Scientist: The target is the HicB-like antitoxin domain-containing protein, from Bacteria.
Target sequence: MKSYIFRVKIEPDEDTWHARVPELEDRGAATWGNSQEEALRNIQEVARMVIEEMLRDGEPIPEGVKVYNEPLVSVTV
Starting antibody Fv, heavy chain (HC) and light chain (LC), each numbered sequentially: VH: EVQLVESGGGLVQPGKSLKLSCEASGFTFSDYAMHWVRQAPGRGLESVAYITSRGGSIKYADAVKGRFTVSRDNAKNLLFLQMNILKSEDTAMYYCARFEPPTGYWGQGTMVTVSS VL: DIQMTQSPSSLPASLGDRVTINCQASQDIGIHLNWYQQKPGKAPKLLIYYAKKLADGVPSRFSGSGSGRDSSFTISSLESEDIGSYYCQQSYTKYPTFGPGTKLEIK

Here is the predicted structure of the unmutated complex.
């Protein structure tokens, strides 16, 4: 089991929220949501699909993406 | 479950006005942007109007700009489309919809016929 | 705005056929593509999201592929209940746009 760690940039766009992963943006890792929480959920799913596709195609994972051979937990306070 | 129910359609003469309503249930309406999408008989789907969850951003299709106004009443879970200066090309089934990546929910539609 | 196109506009096919519908976007939309099915007199129903993921309750004979500007939708073995119109829709921006549709008919 591998974990891939990257930063998400999330910004308000009037009443909606734009989310992107800079290291994966050239592969379409950007989305939006009607709330900050929705945008965060959506970008997480999009980034997972981008990483899975890159792995299937044998493409190298960008240097700015940290890879761990263990599950990780994040906590927001 | 998400439910969207449109009303207010009917037969109307060119140049007249009509106001459509959509009643939402099964979700926190004020958390979601809402859409009006139309489909002329035998034609494809066309986005008509978009309004964010709190009304801060509104966008219209070019064909309806200046004639249609979208609005919402979050306390009553209602979405509205005020259609002014109706033209024969506005004849369509009008759907209320909720889009967000990746999910789409649609009402059953309300028919608007613009004919003399 | 992001323009969406589809081909073919009409698709007559026989039961059991493998059918494919293509969709193109005017710009790179990544995986942000949905496919809808519409039966006559009914609202559109989501079949595929994120270009290739099946919505809940959608039969496995339906599939999607592609990313960027080009995507496709496939029915592996056409059944009579699959008659209707099919639309692609981009969800890359907060103002989605639709393909013109493909009418699928049994020959």
């Amino acid at each position: 089991m591998k974990s891939y760690i990257f930063r998400v940039k999330i910004e308000p766009d009037e009443d909606t929220w734009h989310a992107r992963v800079p290291e994966l943006e050239d592969r379409g890792a950007a989305t939006w949501g009607n709330s900050q929480e929705e945008a965060l959920r959506n970008i997480q799913e999009v980034a997972r699909m981008v990483i899975e596709e890159m792995l299937r195609d044998g493409e190298p994972i960008p240097e700015g993406v940290k890879v761990y051979n263990e599950p990780l937990v994040s906590v927001t306070v | 479950e998400v439910q969207l129910v449109e009303s207010g359609g009917g037969l109307v003469q060119p140049g007249k006005s009509l106001k459509l309503s959509c009643e939402a249930s099964g979700f926190t309406f004020s958390d979601y942007a809402m859409h009006w999408v139309r489909q002329a008989p035998g034609r494809g789907l066309e986005s008509v109007a978009y309004i964010t969850s709190r009304g801060g951003s509104i966008k219209y299709a070019d064909a309806v700009k200046g004639r249609f106004t979208v609005s919402r009443d979050n306390a009553k879970n209602l979405l509205f489309l005020q259609m002014n200066i109706l033209k024969s090309e506005d004849t369509a089934m009008y759907y209320c919809a909720r889009f967000e990546p990746p999910t789409g929910y649609w009402g059953q539609g309300t028919m608007v016929t613009v004919s003399s | 705005d992001i323009q969406m196109t589809q081909s073919p506009s009409s698709l007559p096919a026989s039961l059991g056929d493998r059918v494919t519908i293509n969709c193109q976007a005017s710009q790179d939309i990544g995986i942000h593509l949905n496919w809808y099915q519409q039966k006559p007199g009914k609202a559109p129903k989501l079949l595929i999201y994120y270009a290739k993921k099946l919505a809940d309750g959608v039969p496995s004979r339906f599939s999607g592929s592609g990313s960027g500007r080009d995507s496709s939708f496939t029915i592996s073995s056409l059944e009579s209940e699959d008659i209707g119109s099919y639309y692609c829709q981009q969800s890359y921006t907060k103002y989605p746009t639709f393909g013109p549709g493909t009418k699928l008919e049994i020959k």
Every structure and binding outcome here is computed, not measured, so experiments could disagree.

Scientist: Step 1 makes two mutations to the start, HC A33N in CDR-H1 and LC K94P in CDR-L3. Give a verdict: tighter, looser, or same binding?

Colleague: Much looser, by prediction, so neither is kept. LC K94 forms salt bridges with target D13 and E14 and packs against target W32. Proline has no charge to offer those acids, which probably hurts. HC A33 only grazes target N34. The model places neither new residue with confidence, so the two effects can't be separated.

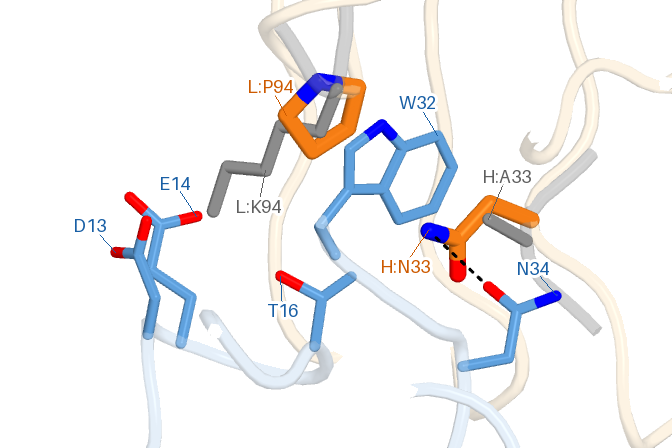
LC K94P and HC A33N, old side chains in gray and new ones in orange, near target D13, E14, T16, W32 and N34 in blue. These views use one predicted model apiece and draw its polar contacts as dashes; the text goes by what most predictions agree on, which may be fewer bonds.

Scientist: Step 2 takes the start again and changes two CDR-L2 residues, LC Y50K and LC K53N. Would that leave the binder binding the target any differently from the running best?

Colleague: Yes, much more weakly, the model predicts, and the start remains the running best. LC Y50 lies across target E45, V46 and M49, while LC K53 has a salt bridge with E45 and packs on M49. The mutations remove an aromatic ring and a positive charge, a likely loss on this partly greasy, partly acidic helix. Neither replacement has a reliable modelled position.

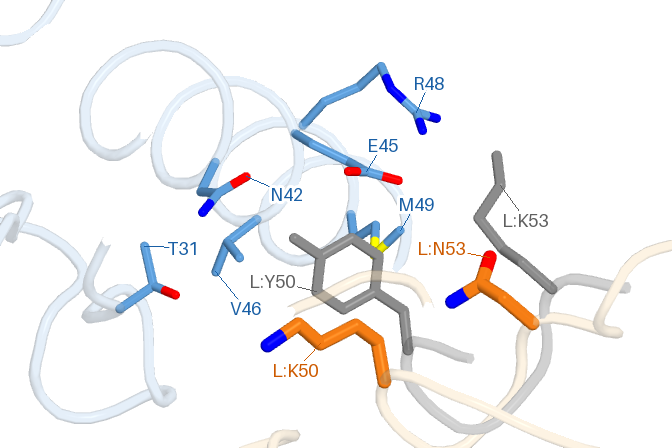
LC Y50K and LC K53N beside target T31, N42, E45, V46, R48 and M49.

Scientist: Step 3 pairs HC F99L in CDR-H3 with LC G30Y in CDR-L1. Will the target be bound less tightly?

Colleague: No, about equally tightly, as predicted, so the start stays. LC G30 makes only slight contact with target G28, whereas Y30 covers D26, R27 and G28. HC F99 has little contact to lose, and L99 has no steady one. Elsewhere, LC H32 stops packing on target T31. That loss may offset the tyrosine's added surface.

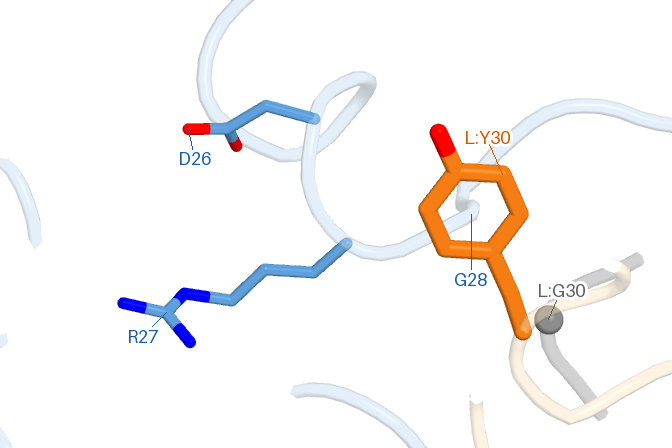
LC G30Y beside target D26, R27 and G28.

Scientist: Step 4 puts HC S57R in CDR-H2 and LC H32F in CDR-L1. What's the verdict: tighter, looser, or same?

Colleague: Much looser, again by prediction, and both mutations are dropped. HC S57 hydrogen-bonds to target E14. The side chain of LC H32 hydrogen-bonds to the backbone of target A30 and packs on T31 and V46. Phenylalanine can't make that hydrogen bond, a plausible part of the loss. Arginine should suit E14 by charge, but neither new residue is placed confidently.

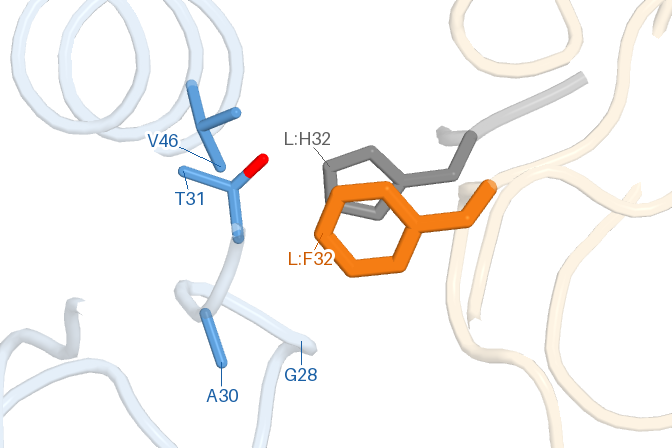
LC H32F beside target G28, A30, T31 and V46.

Scientist: Step 5 combines HC Y32H in CDR-H1 with HC E100L in CDR-H3. Does the binder now bind any differently from the running best?

Colleague: Yes, more weakly, according to the model, so the start still leads. HC E100 sits near target E38, like charge facing like charge, and HC Y32 lightly touches N34 and E38. Removing the glutamate should ease repulsion, so the old contacts don't explain the result. The new side chains have no dependable pose to help.

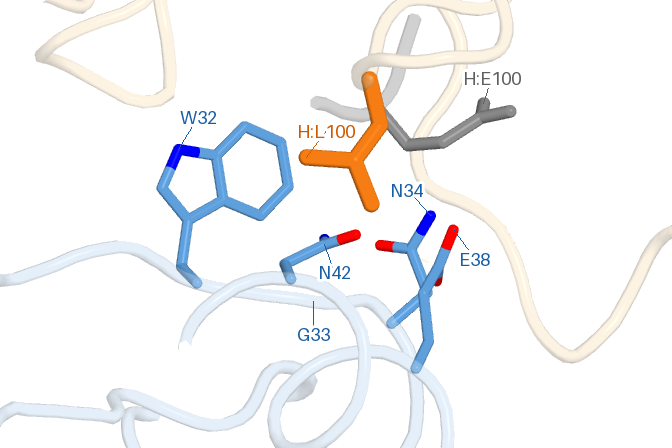
HC E100L beside target W32, G33, N34, E38 and N42.

Scientist: Step 6 tries two conservative swaps, HC R54K in CDR-H2 and LC Y50F in CDR-L2. Will the target be bound less tightly?

Colleague: Yes, less tightly, in the prediction, and neither swap is kept. Yet the contacts look intact. K54 keeps the backbone hydrogen bond to target D15 and packs on it too, while F50 still covers E45, V46 and M49. F50 does lack tyrosine's hydroxyl, but no contact lost here accounts for the drop.

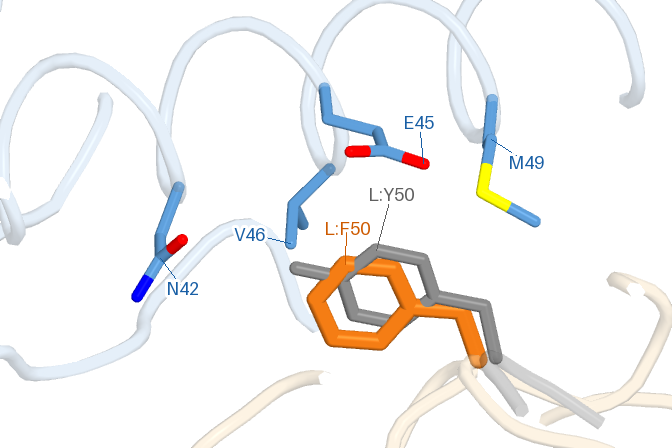
LC Y50F beside target N42, E45, V46 and M49.

Scientist: Step 7 brings back LC G30Y, now with LC T93D in CDR-L3. Is the verdict tighter, looser, or same?

Colleague: Tighter, by prediction, and both mutations carry forward. Y30 packs on target R27 and G28, where glycine offered almost nothing. D93 gives up T93's backbone hydrogen bond to target W32 and barely meets it now. The added aromatic surface may help, but G30Y came out even in step 3 with a different partner, so the credit stays unassigned.

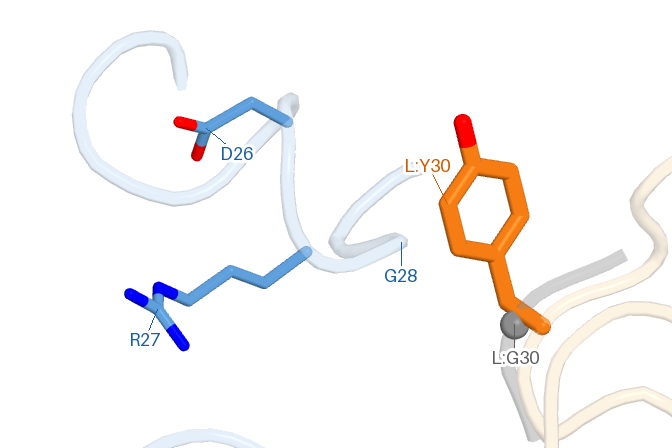
LC G30Y beside target D26, R27 and G28.

Scientist: Step 8 builds on that with HC E100D in CDR-H3 and LC H32N in CDR-L1. Would the binder bind any differently from the running best?

Colleague: Yes, more strongly, the model expects, and both are kept. N32 holds the side-chain hydrogen bond to the backbone of target A30 and adds one to T31, so a small polar side chain seems to fit. D100 still faces E38's like charge. Around them, HC S53 gains hydrogen bonds to D15, while HC T52 loses its own and HC A33 loses one to N34.

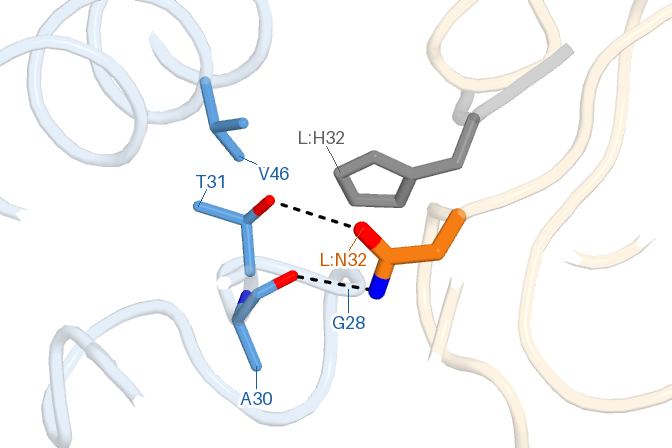
LC H32N beside target G28, A30, T31 and V46.

Scientist: Step 9 trims two heavy-chain residues, HC A33G in CDR-H1 and HC T52S in CDR-H2. Will the target be bound less tightly?

Colleague: No, more tightly, as predicted, so both join the running best. The backbone of G33 now hydrogen-bonds to target N34, and S52 hydrogen-bonds to D15 while still packing on it. The smaller side chains may let the loops settle closer. In exchange, HC S53 loses its hydrogen bonds to D15. The mutations came together, so their shares are unknown.

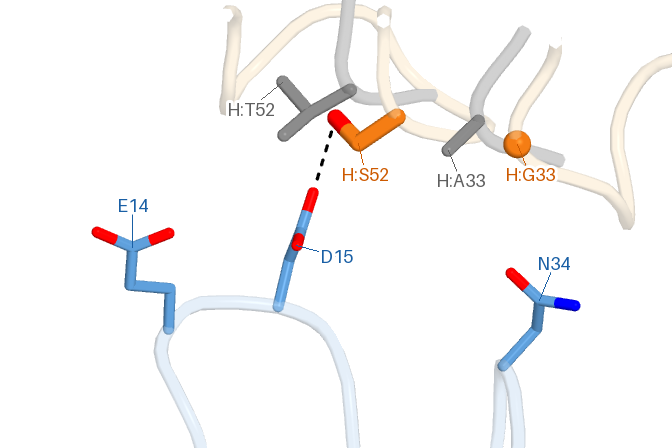
HC T52S and HC A33G beside target E14, D15 and N34.

Scientist: Step 10 returns to CDR-L2 with LC Y50V and LC K52Y. Tighter, looser, or same?

Colleague: Much looser, in the model's view, and neither is carried on. In the running best, LC Y50 hydrogen-bonds to target T31 and packs on T31, E45, V46 and M49, while LC K52 has a salt bridge with E53. Valine is smaller and can't hydrogen-bond through its side chain, and tyrosine lacks lysine's charge. Both probably cost something, though neither new residue is confidently placed.

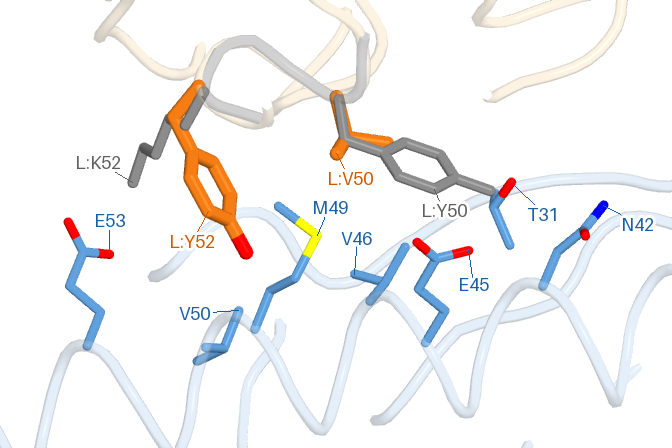
LC Y50V and LC K52Y, laid onto the earlier design's pose, near target T31, N42, E45, V46, M49, V50 and E53.

Scientist: Step 11 reuses HC F99L and adds HC P102N, both in CDR-H3. Is binding any different from the running best?

Colleague: Yes, stronger, by prediction, and both mutations are kept. HC P102 hardly meets target N42 and E45, whereas N102 hydrogen-bonds to both. That polar gain is the likeliest reason, since L99 touches target W32 as lightly as F99 did. HC D100 also gains a hydrogen bond to N34 but stops packing on W32, and HC P101 loses a backbone hydrogen bond to N42.

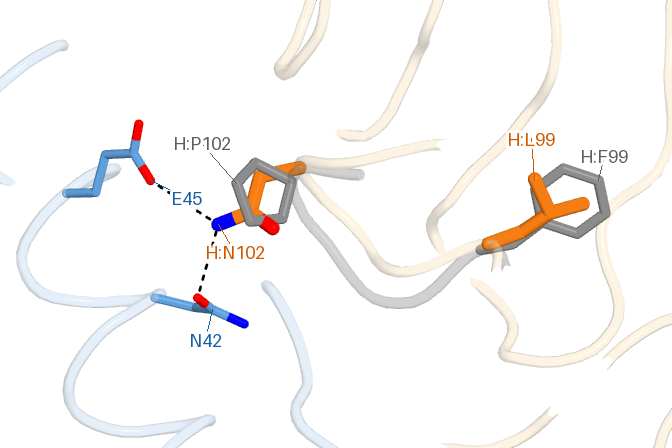
HC P102N and HC F99L beside target N42 and E45.

Scientist: Step 12 tests LC K52Y again, this time with LC S91F in CDR-L3. Is the target bound less tightly?

Colleague: Yes, far less tightly, the prediction says, so the running best is unchanged. Y52 packs on target M49 but loses the salt bridge with E53. F91 keeps the backbone hydrogen bond to W32 and even packs on it. The missing charge pair is the clearest loss, though F91's bulk could also matter.

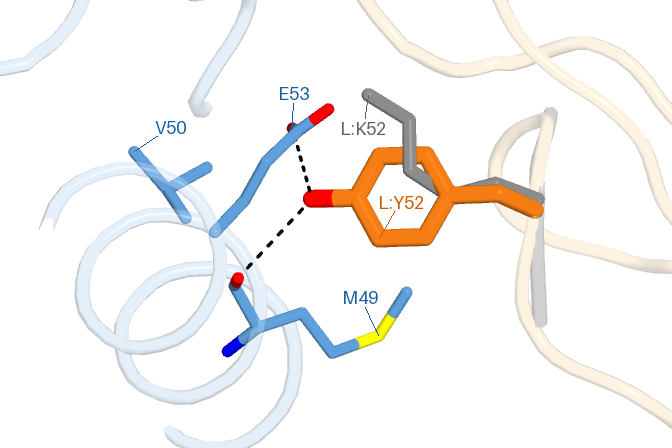
LC K52Y beside target M49, V50 and E53.

Scientist: Step 13 swaps HC P101I in CDR-H3 and LC K94W in CDR-L3. What's the verdict on binding?

Colleague: Much looser, as modelled, and both are rejected. I101 still packs on target W32, as P101 does. W94 keeps its packing on T16 and W32 but loses every polar link to D13 and E14. An uncharged ring can't replace lysine's salt bridges, which may explain much of the drop. HC S57 also loses its hydrogen bond to E14, and HC N102 its bond to E45.

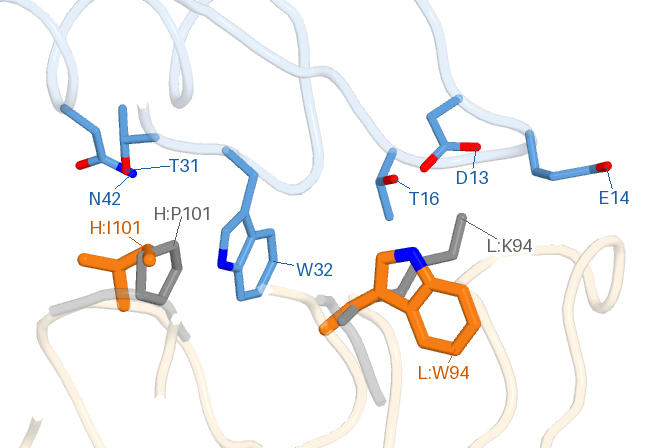
LC K94W and HC P101I beside target D13, E14, T16, T31, W32 and N42.

Scientist: Step 14 joins HC P101Y in CDR-H3 with LC Y49R in the light-chain framework. Does the binder behave any differently from the running best?

Colleague: Yes, it binds much more weakly, by prediction, and neither mutation stays. The contacts suggest otherwise: Y101 spreads over target W32, G33, E38 and N42 and hydrogen-bonds to E38, while R49 turns Y49's hydrogen bond to E45 into a salt bridge. HC N102 loses its hydrogen bond to N42 and LC I31 its packing on V46, but these seem too little to explain so large a drop.

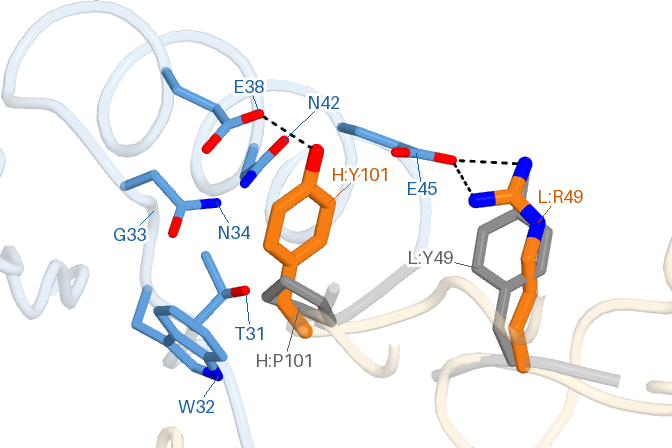
HC P101Y and LC Y49R beside target T31, W32, G33, N34, E38, N42 and E45.

Scientist: Step 15 changes HC Y32W in CDR-H1 and LC D93T in CDR-L3. Will the target be held less tightly?

Colleague: No, about equally tightly, the model predicts, so the running best stands. HC W32 packs on target E38, which Y32 only brushed. LC T93 touches target W32 as faintly as D93 did. HC D100 loses its hydrogen bond to N34, which may cancel the larger ring's gain.

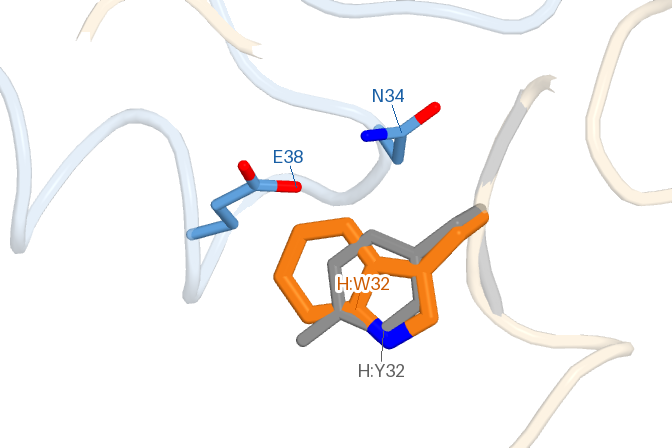
HC Y32W beside target N34 and E38.

Scientist: Step 16 mutates LC I31H in CDR-L1 and LC K94M in CDR-L3. Tighter, looser, or same?

Colleague: Much looser, by prediction, and both are dropped. M94 still packs on target T16 and W32 but, being uncharged, loses the salt bridges with D13 and E14, a probable cost. LC I31 had a backbone-to-backbone hydrogen bond with G28 and packed on G28 and V46. H31 packs on M49 instead.

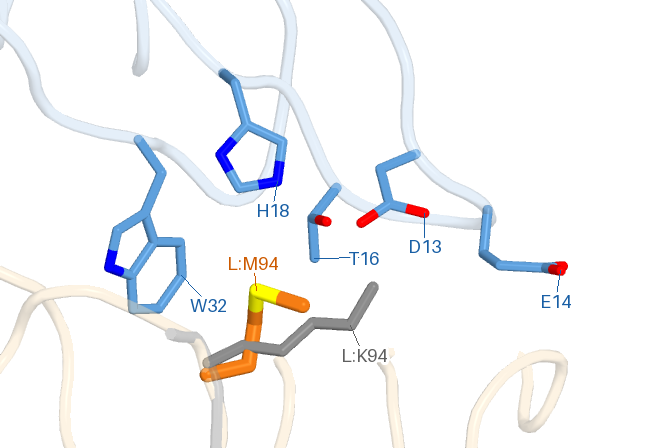
LC K94M beside target D13, E14, T16, H18 and W32.

Scientist: Step 17 pairs HC P101Y with LC S91L, both in third CDR loops. Any difference from the running best?

Colleague: Yes, much weaker binding is predicted, and neither is kept. Y101 packs on target W32 and N42, but HC N102 loses its hydrogen bonds to N42 and E45. L91 loses S91's backbone hydrogen bond to W32. The larger side chains may disturb their neighbors, though the pair can't be untangled.

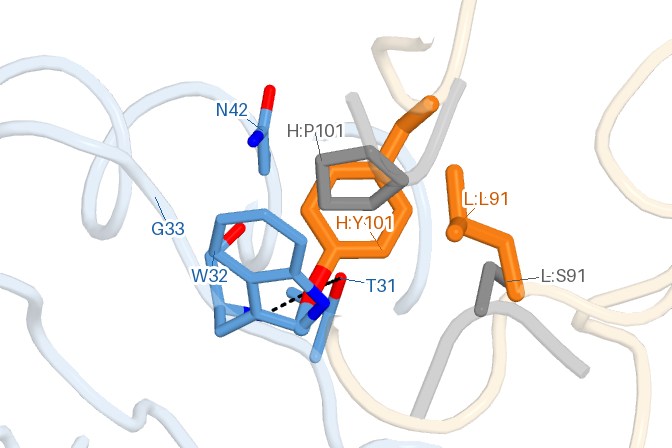
HC P101Y and LC S91L beside target T31, W32, G33 and N42.

Scientist: So which design ends up best?

Colleague: The one from step 11, predicted to bind far more tightly than the start. It carries HC A33G, T52S, F99L, E100D and P102N, and LC G30Y, H32N and T93D.
Final design: VH: EVQLVESGGGLVQPGKSLKLSCEASGFTFSDYGMHWVRQAPGRGLESVAYISSRGGSIKYADAVKGRFTVSRDNAKNLLFLQMNILKSEDTAMYYCARLDPNTGYWGQGTMVTVSS VL: DIQMTQSPSSLPASLGDRVTINCQASQDIYINLNWYQQKPGKAPKLLIYYAKKLADGVPSRFSGSGSGRDSSFTISSLESEDIGSYYCQQSYDKYPTFGPGTKLEIK

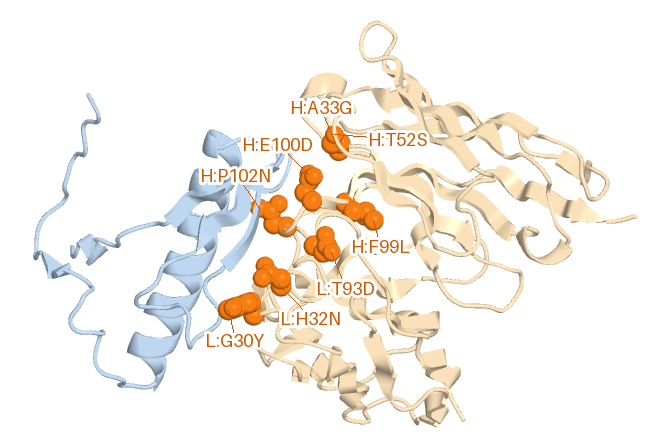
The whole final complex, target in pale blue and binder in pale orange, with the side chains that differ from the start as orange spheres.

Scientist: What does this target want from a binder?

Colleague: The predictions favor lysines facing its acids: LC K94 for D13 and E14, and LC K52 for E53. Every replacement tried at either position was much looser, though always alongside another mutation. Positive charge isn't a cure-all, since HC S57R, LC Y50K and LC Y49R all sat in losing pairs.

They also favor tyrosine at LC 50, over T31, E45, V46 and M49; lysine, phenylalanine and valine all came in weaker pairs. Small or polar residues look suitable at HC 33, 52 and 102 and LC 32, but HC A33N fell in a losing pair, so size may matter at 33. Keep HC P101 against W32, and LC S91 with its backbone hydrogen bond there; bulkier residues at both appeared only in much looser designs. HC 32 and LC 93 seem more tolerant, although HC Y32H was in a weaker pair.

Avoid trading charge or hydrogen bonds for greasy bulk, and don't judge by contact alone: step 14 gained several and still lost. Because every step changed two residues, these remain leanings, not isolated effects.